# Side-chain requirements of a nanobody against ribonuclease P protein

The target was the ribonuclease P protein component from Gammaproteobacteria.

Target sequence: MSLAPNIQQTLNNVAFNSALSGRFTPQDRLLTEHEYSYVFADPIKSADSCYTVLARRSQRTGPRLGVIVSKKNVARATARNRLKRIVRESFRQHKINLPAFDVVVICKKNSARKINKKLFEQLQNHWKFLHNHAQ

Starting nanobody, numbered sequentially rather than by an antibody scheme: DVQLVESGGGLVQPGGSLRLSCAASESTIRMYALAWYRQGPGEQRELVAVINYGGKAAYADSVKGRFTISRDNAKNMVYLLMSNLRPEDTAVYYCNRFGSGPWGQGTQVTVSS

Predicted structure:
Amino acid sequence: MSLAPNIQQTLNNVAFNSALSGRFTPQDRLLTEHEYSYVFADPIKSADSCYTVLARRSQRTGPRLGVIVSKKNVARATARNRLKRIVRESFRQHKINLPAFDVVVICKKNSARKINKKLFEQLQNHWKFLHNHAQ
Amino acid sequence: DVQLVESGGGLVQPGGSLRLSCAASESTIRMYALAWYRQGPGEQRELVAVINYGGKAAYADSVKGRFTISRDNAKNMVYLLMSNLRPEDTAVYYCNRFGSGPWGQGTQVTVSS
């Protein structure tokens, strides 16, 4: 019999998340090829129809994000910018609940075909995966 | 999961102070935002304080200004300094990563004359 709150209930505690999440700043980003290569060398992986999420234990203070949306997968620049914005906003909202991974989110071709609500829902499942697999 | 063991509870008079400690044994706490929760008699468990990776904290309104959460990543410790304690602070206090269970045994704090 479990008395512990489930992960979904805690992830939805808006008041504490808002007070602690803050803005998405350059310190929250993976900025260099070296930082991306670090993740690619030994990641854990979560994937679905819209995203491949790769993560590796960060050597810095908290979780950080890199987003890849290739022109090959998503031809229109406005669509690529939309997808990047959605991933960054989802990360910002969930950052306090994430373990301190360096995270690379690769947007697949199918992500451009989905409405915002579905994309946020799929990203939340990936953040839950990372939360559950930090150990 | 991170294994966290709470200690430092006890019996204290109203207006008194107490420092709770939480030790991690298996994993480094630097991977997580950390939190203290409490569960009073007949009540549901409630979030009391959270501290993020960089040391920024947030508190439940009922304890704001009286409680201070802190962390020591080098020692793998989380603390809750409780001041100006009131009878309604009586509860079992639990430490865990923010947003997670399962729960340990907790540490009992009783505020009574």

Nothing was measured in the laboratory; all structures and effects on binding were computational predictions.

## CDR3 and CDR2 around target I96 and N97

The first mutant, G to L at position 99 in the binder's CDR3, was predicted to be neutral. Glycine had only grazed target I7, T10 and H131, and leucine made similarly marginal contact with target Q8, N12, N97 and H131. The larger side chain found no firm hydrophobic seat, and binder F98 lost its packing against target N97. The starting design remained the template, the best design so far, on which each mutant was built.

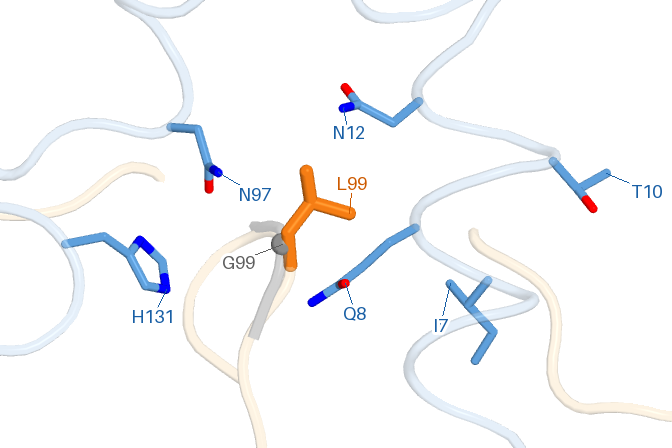
G to L at position 99, with the old side chain gray, the new one orange, and target I7, Q8, T10, N12, N97 and H131 blue. These views use one predicted model apiece and draw its polar contacts as dashes; the discussion ignores those that don't recur across predictions.

Changing N to D at position 52, in CDR2, was predicted to improve binding. Both residues only skimmed target L20 and I96, although binder F98 gained packing against target N17. The edit added a negative charge with little change in shape, but no salt bridge appeared, and the local contacts did not explain the gain. This mutant became the template.

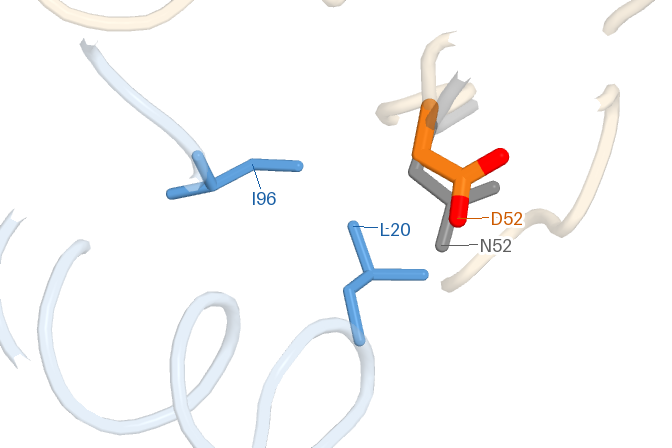
N to D at position 52, beside target L20 and I96.

The next mutant combined Y to F at position 53 and Y to R at position 59, in CDR2, with F to L at position 98, in CDR3. It was a far poorer predicted binder, could not be placed reliably on the target, and was discarded. In the template, Y53 had hydrogen-bonded to the backbone of target K95, I96 and L98, Y59 had brushed target F16, and F98 had rested on target F16, N17, I96 and N97. Removing a hydroxyl, adding a charge or shrinking a hydrophobic contact could each have contributed.

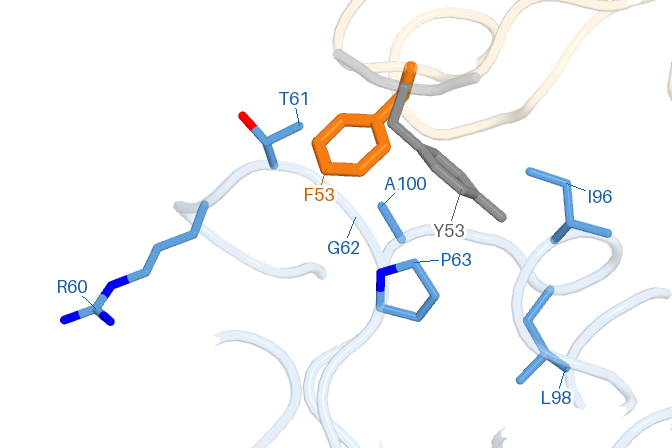
Y to F at position 53, laid onto the template's pose near target G62, P63, I96, L98 and A100.

The modelled interaction got weaker with D to V at position 52. Valine packed against target L20 and I96, which aspartate had hardly reached, but binder Y53 lost its packing on target I96, as did binder F98 on target N17. The branched side chain may have made its contacts at the expense of other residues. D52 was retained.

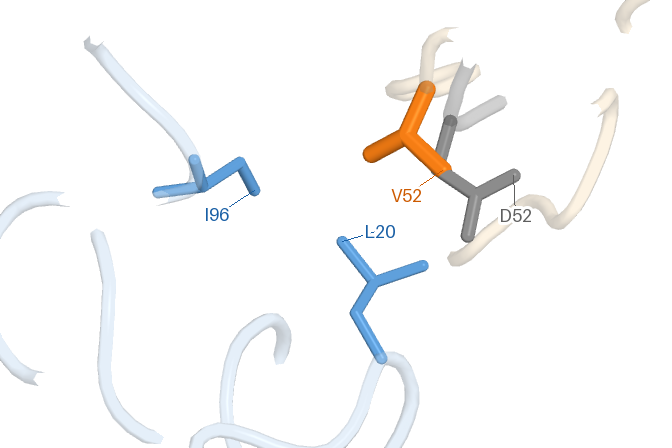
D to V at position 52, with target L20 and I96.

A to P at position 57, also in CDR2, was predicted to be deleterious. Alanine's faint contact with target L20 disappeared. Farther away, binder R97 lost its hydrogen bonds to target H131 and binder F98 left target N17, although the backbone of binder G99 gained a hydrogen bond to target N6. Proline restricts the backbone and lacks an amide hydrogen, so it may have altered how the nanobody sat. The template was unchanged.

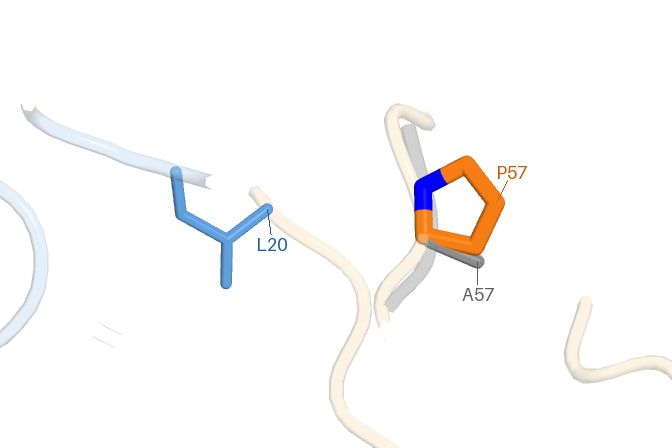
A to P at position 57, near target L20.

With Y to H at position 53, the nanobody became a better predicted binder. Histidine kept the packing against target G62, P63 and I96 and the hydrogen bond to the backbone of target L98. It gave up the bonds to target K95 and I96 and the packing on target A100, while binder F98 lost contact with target N17. The smaller ring may have fitted this backbone-lined site more comfortably, though the contacts alone did not account for the gain. H53 was carried forward.

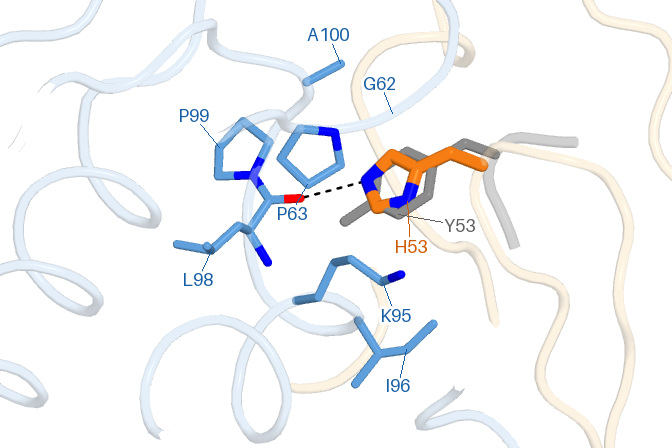
Y to H at position 53, among target G62, P63, K95, I96, L98 and A100.

## CDR1 and CDR3 near target N97, P99 and the C-terminus

In CDR1, Y to F at position 32 left predicted binding essentially unchanged. Either ring lay against target P99 and A134, and binder M31 gained packing on target F101. The hydroxyl therefore seemed dispensable in this template, which kept Y32.

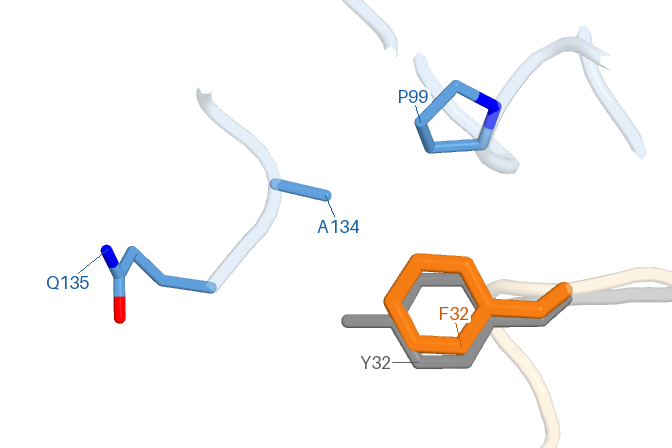
Y to F at position 32, with target P99, A134 and Q135.

G to N at position 99 was predicted to boost binding. Whereas glycine had only approached target H131, asparagine formed a hydrogen bond with target N97, and binder M31 again picked up target F101. Amide side chains can both donate and accept hydrogen bonds, which makes them natural partners. Since leucine had been neutral here, the polar pairing probably mattered more than added bulk. N99 entered the template.

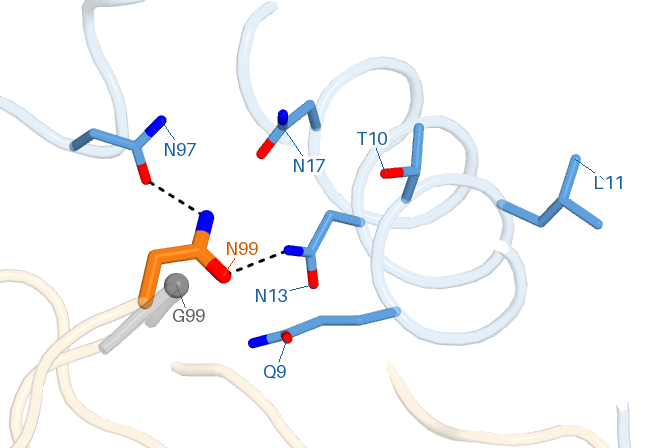
G to N at position 99, with target T10, N13, N17 and N97.

The mutant with Y to D at position 32 was predicted to be strongly deleterious. Tyrosine had covered target P99 and A134, whereas with aspartate no dependable bound arrangement emerged. A short, charged side chain is costly to strip of water and was probably a poor match for this nonpolar patch. The edit was rejected.

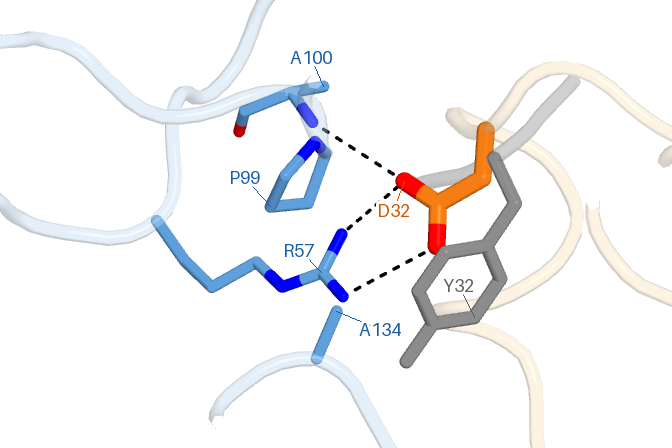
Y to D at position 32, with target R57, P99, A100 and A134.

Y to G at position 32 was predicted to impair binding severely, and was also rejected. With no side chain to meet target P99 and A134, the nanobody's placement again became uncertain. Glycine carries no charge, so the substitutions at this position together pointed to the aromatic ring as the important feature.

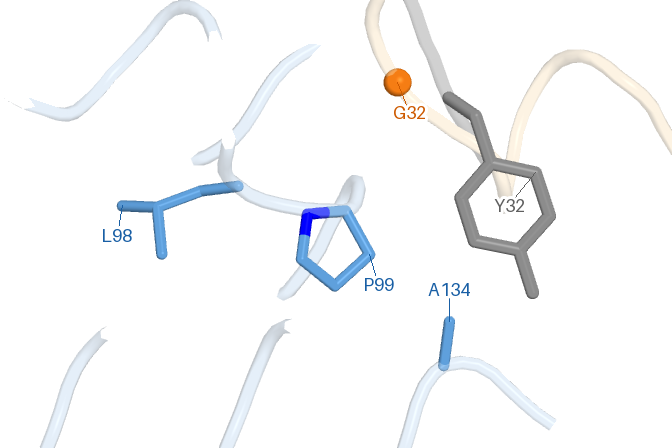
Y to G at position 32, with target L98, P99 and A134.

In CDR3, S to L at position 100 was predicted to diminish binding. Leucine packed against target H131, which serine had scarcely touched, but binder R97 lost both its packing and its hydrogen bonds with that residue. As with valine at position 52, a new hydrophobic contact appeared to displace more useful ones. S100 stayed.

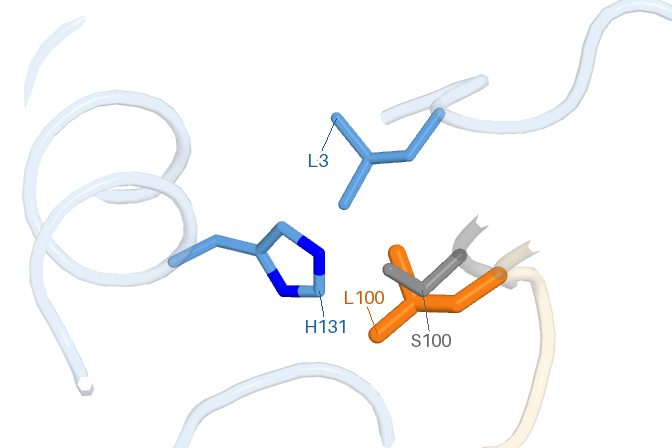
S to L at position 100, with target L3 and H131.

## CDR2 and CDR1 along target P63, F16 and R57

Reverting H to Y at position 53 weakened the modelled interaction. In this template both rings packed against target G62, P63, I96 and A100 and bonded to the backbone of target L98, and tyrosine restored the bonds to target K95 and I96. Histidine was thus preferred in two backgrounds and was kept. Additional hydrogen bonds did not guarantee a better prediction.

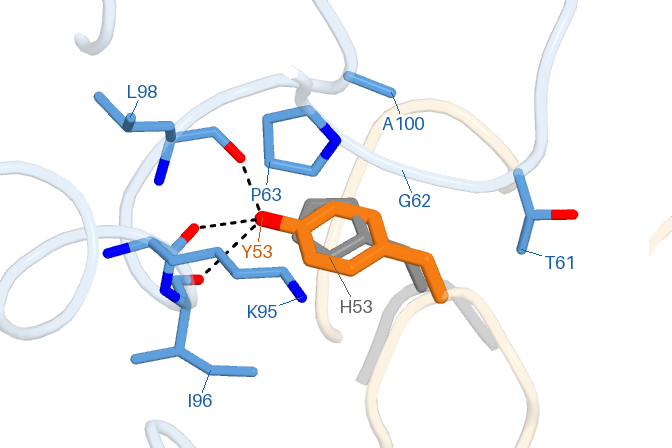
H to Y at position 53, among target G62, P63, K95, I96, L98 and A100.

V to W at position 50, in CDR2, gave a much poorer predicted binder. Valine had sat against target F16 and L20, whereas tryptophan met target L20 and I96 and the whole nanobody shifted. CDR1 gained contacts with target A134 and Q135, but binder A33 and H53 came away from target I96, and binder R30 lost its bond to the backbone of target S58. The indole was probably too large for the space, and V50 was retained.

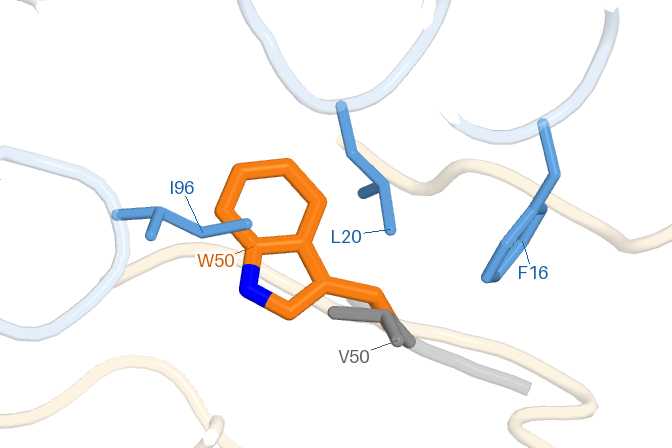
V to W at position 50, with target F16, L20 and I96.

A mutant combining T to I at position 28 in CDR1 with A to M at position 57 and Y to F at position 59 in CDR2 was predicted to be beneficial. All three positions remained peripheral. Position 28 exchanged a glancing contact with target R57 for one with target Q135, while positions 57 and 59 still only brushed target L20 and F16, respectively.

Elsewhere, target R57 gained a salt bridge with binder E26 and packing from binder R30, and binder M31 reached target A134. Binder R97 lost its hydrogen bond to the side chain of target H131 but kept the one to its backbone. The benefit may have been indirect and could not be assigned to any single edit. All three joined the template.

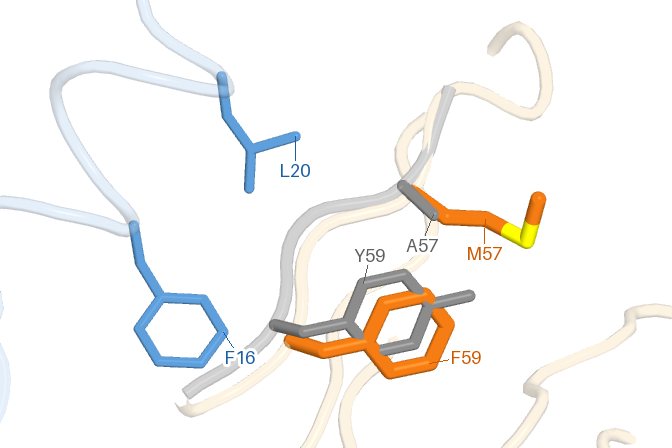
A to M at position 57 and Y to F at position 59, with target F16 and L20.

## The loops facing target N97, H131 and T61

N to R at position 99 was predicted to impair binding. Asparagine had packed against and hydrogen-bonded to target N97, whereas the longer arginine lay against target N13 and bonded to target N17. Binder R30 lost its hold on target R57 and S58. Binder Y32 gained packing on target L98 and switched its bond from the backbone of target H131 to the side chain. The new contacts apparently did not repay the losses, and N99 was kept.

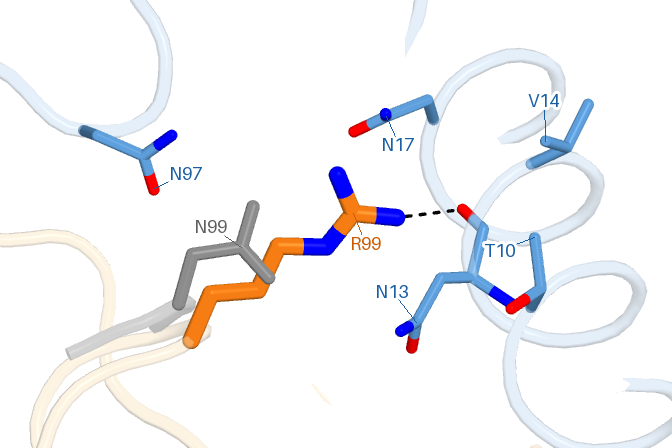
N to R at position 99, with target N13, N17 and N97.

The modelled interaction became far weaker when Y to F at position 32, H to Y at position 53 and N to L at position 99 were combined. Much of the packing survived, but binder F32 could not bond to the backbone of target H131, as Y32 did in this template, and binder L99 could not bond to target N97. Binder S100 also lost its hydrogen bond to target H131. Tyrosine at position 53 had already been unfavorable alone, and the missing polar contacts may have compounded that cost, although the shares could not be separated. None of these edits was kept.

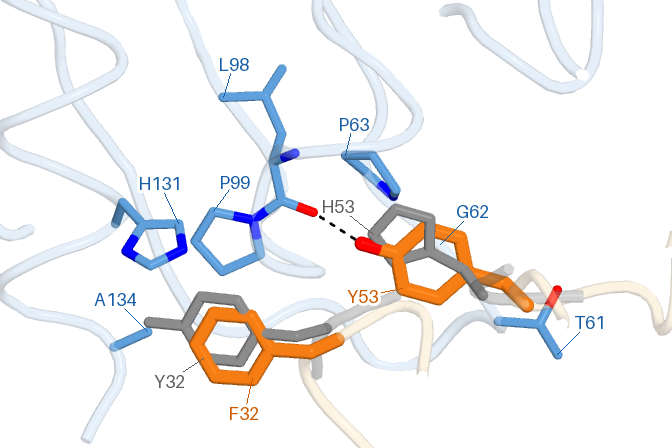
H to Y at position 53 and Y to F at position 32, with target G62, P63, L98, P99, H131 and A134.

G to S at position 54, in CDR2, was predicted to be neutral. Both residues lay at the very edge of contact with target T61, suggesting room for a small side chain but little for it to engage. The template kept G54.

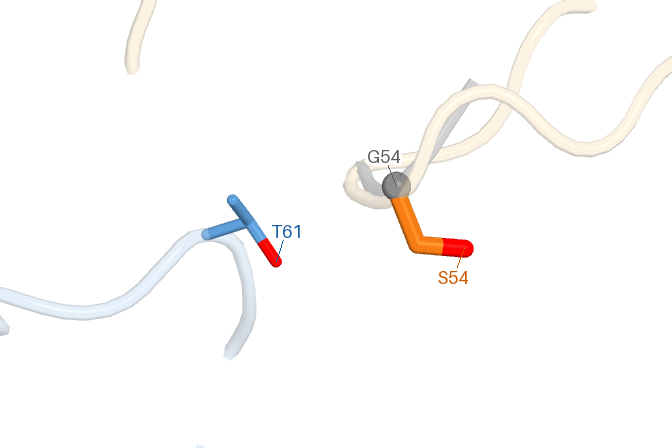
G to S at position 54, beside target T61.

## The interface as a whole

The best design carried T to I at position 28, N to D at position 52, Y to H at position 53, A to M at position 57, Y to F at position 59 and G to N at position 99. It was a far better predicted binder than the starting nanobody, and its interface was modelled with confidence.

Final sequence: DVQLVESGGGLVQPGGSLRLSCAASESIIRMYALAWYRQGPGEQRELVAVIDHGGKMAFADSVKGRFTISRDNAKNMVYLLMSNLRPEDTAVYYCNRFNSGPWGQGTQVTVSS

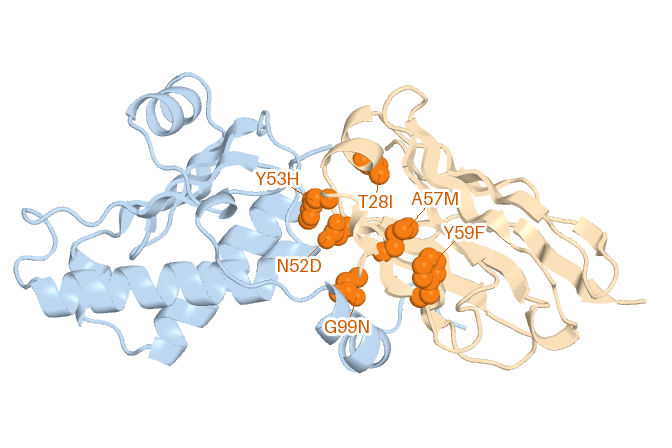
The final complex, with the target pale blue, the binder pale orange and the side chains that differ from the start as orange spheres.

The predictions favored an aromatic ring at binder position 32 over target P99 and A134, histidine at position 53 beside target G62, P63 and I96, and asparagine at position 99 paired with target N97. They also favored a compact hydrophobic residue at position 50 against target F16 and L20 and, for less evident reasons, aspartate at position 52. Binder E26, R30 and M31 around target R57, and binder F98 on target I96, supported the modelled interface, although none was edited alone.

The changes to avoid, on these predictions, were loss of the ring at position 32, tryptophan at position 50, proline at position 57 and arginine at position 99. Valine at position 52 and leucine at position 100 were also disfavored despite adding packing. Overall, the predictions favored side chains that fitted without dislodging established contacts, such as the hydrogen bonds from binder R30 and R97 to the backbone of target S58 and H131, respectively.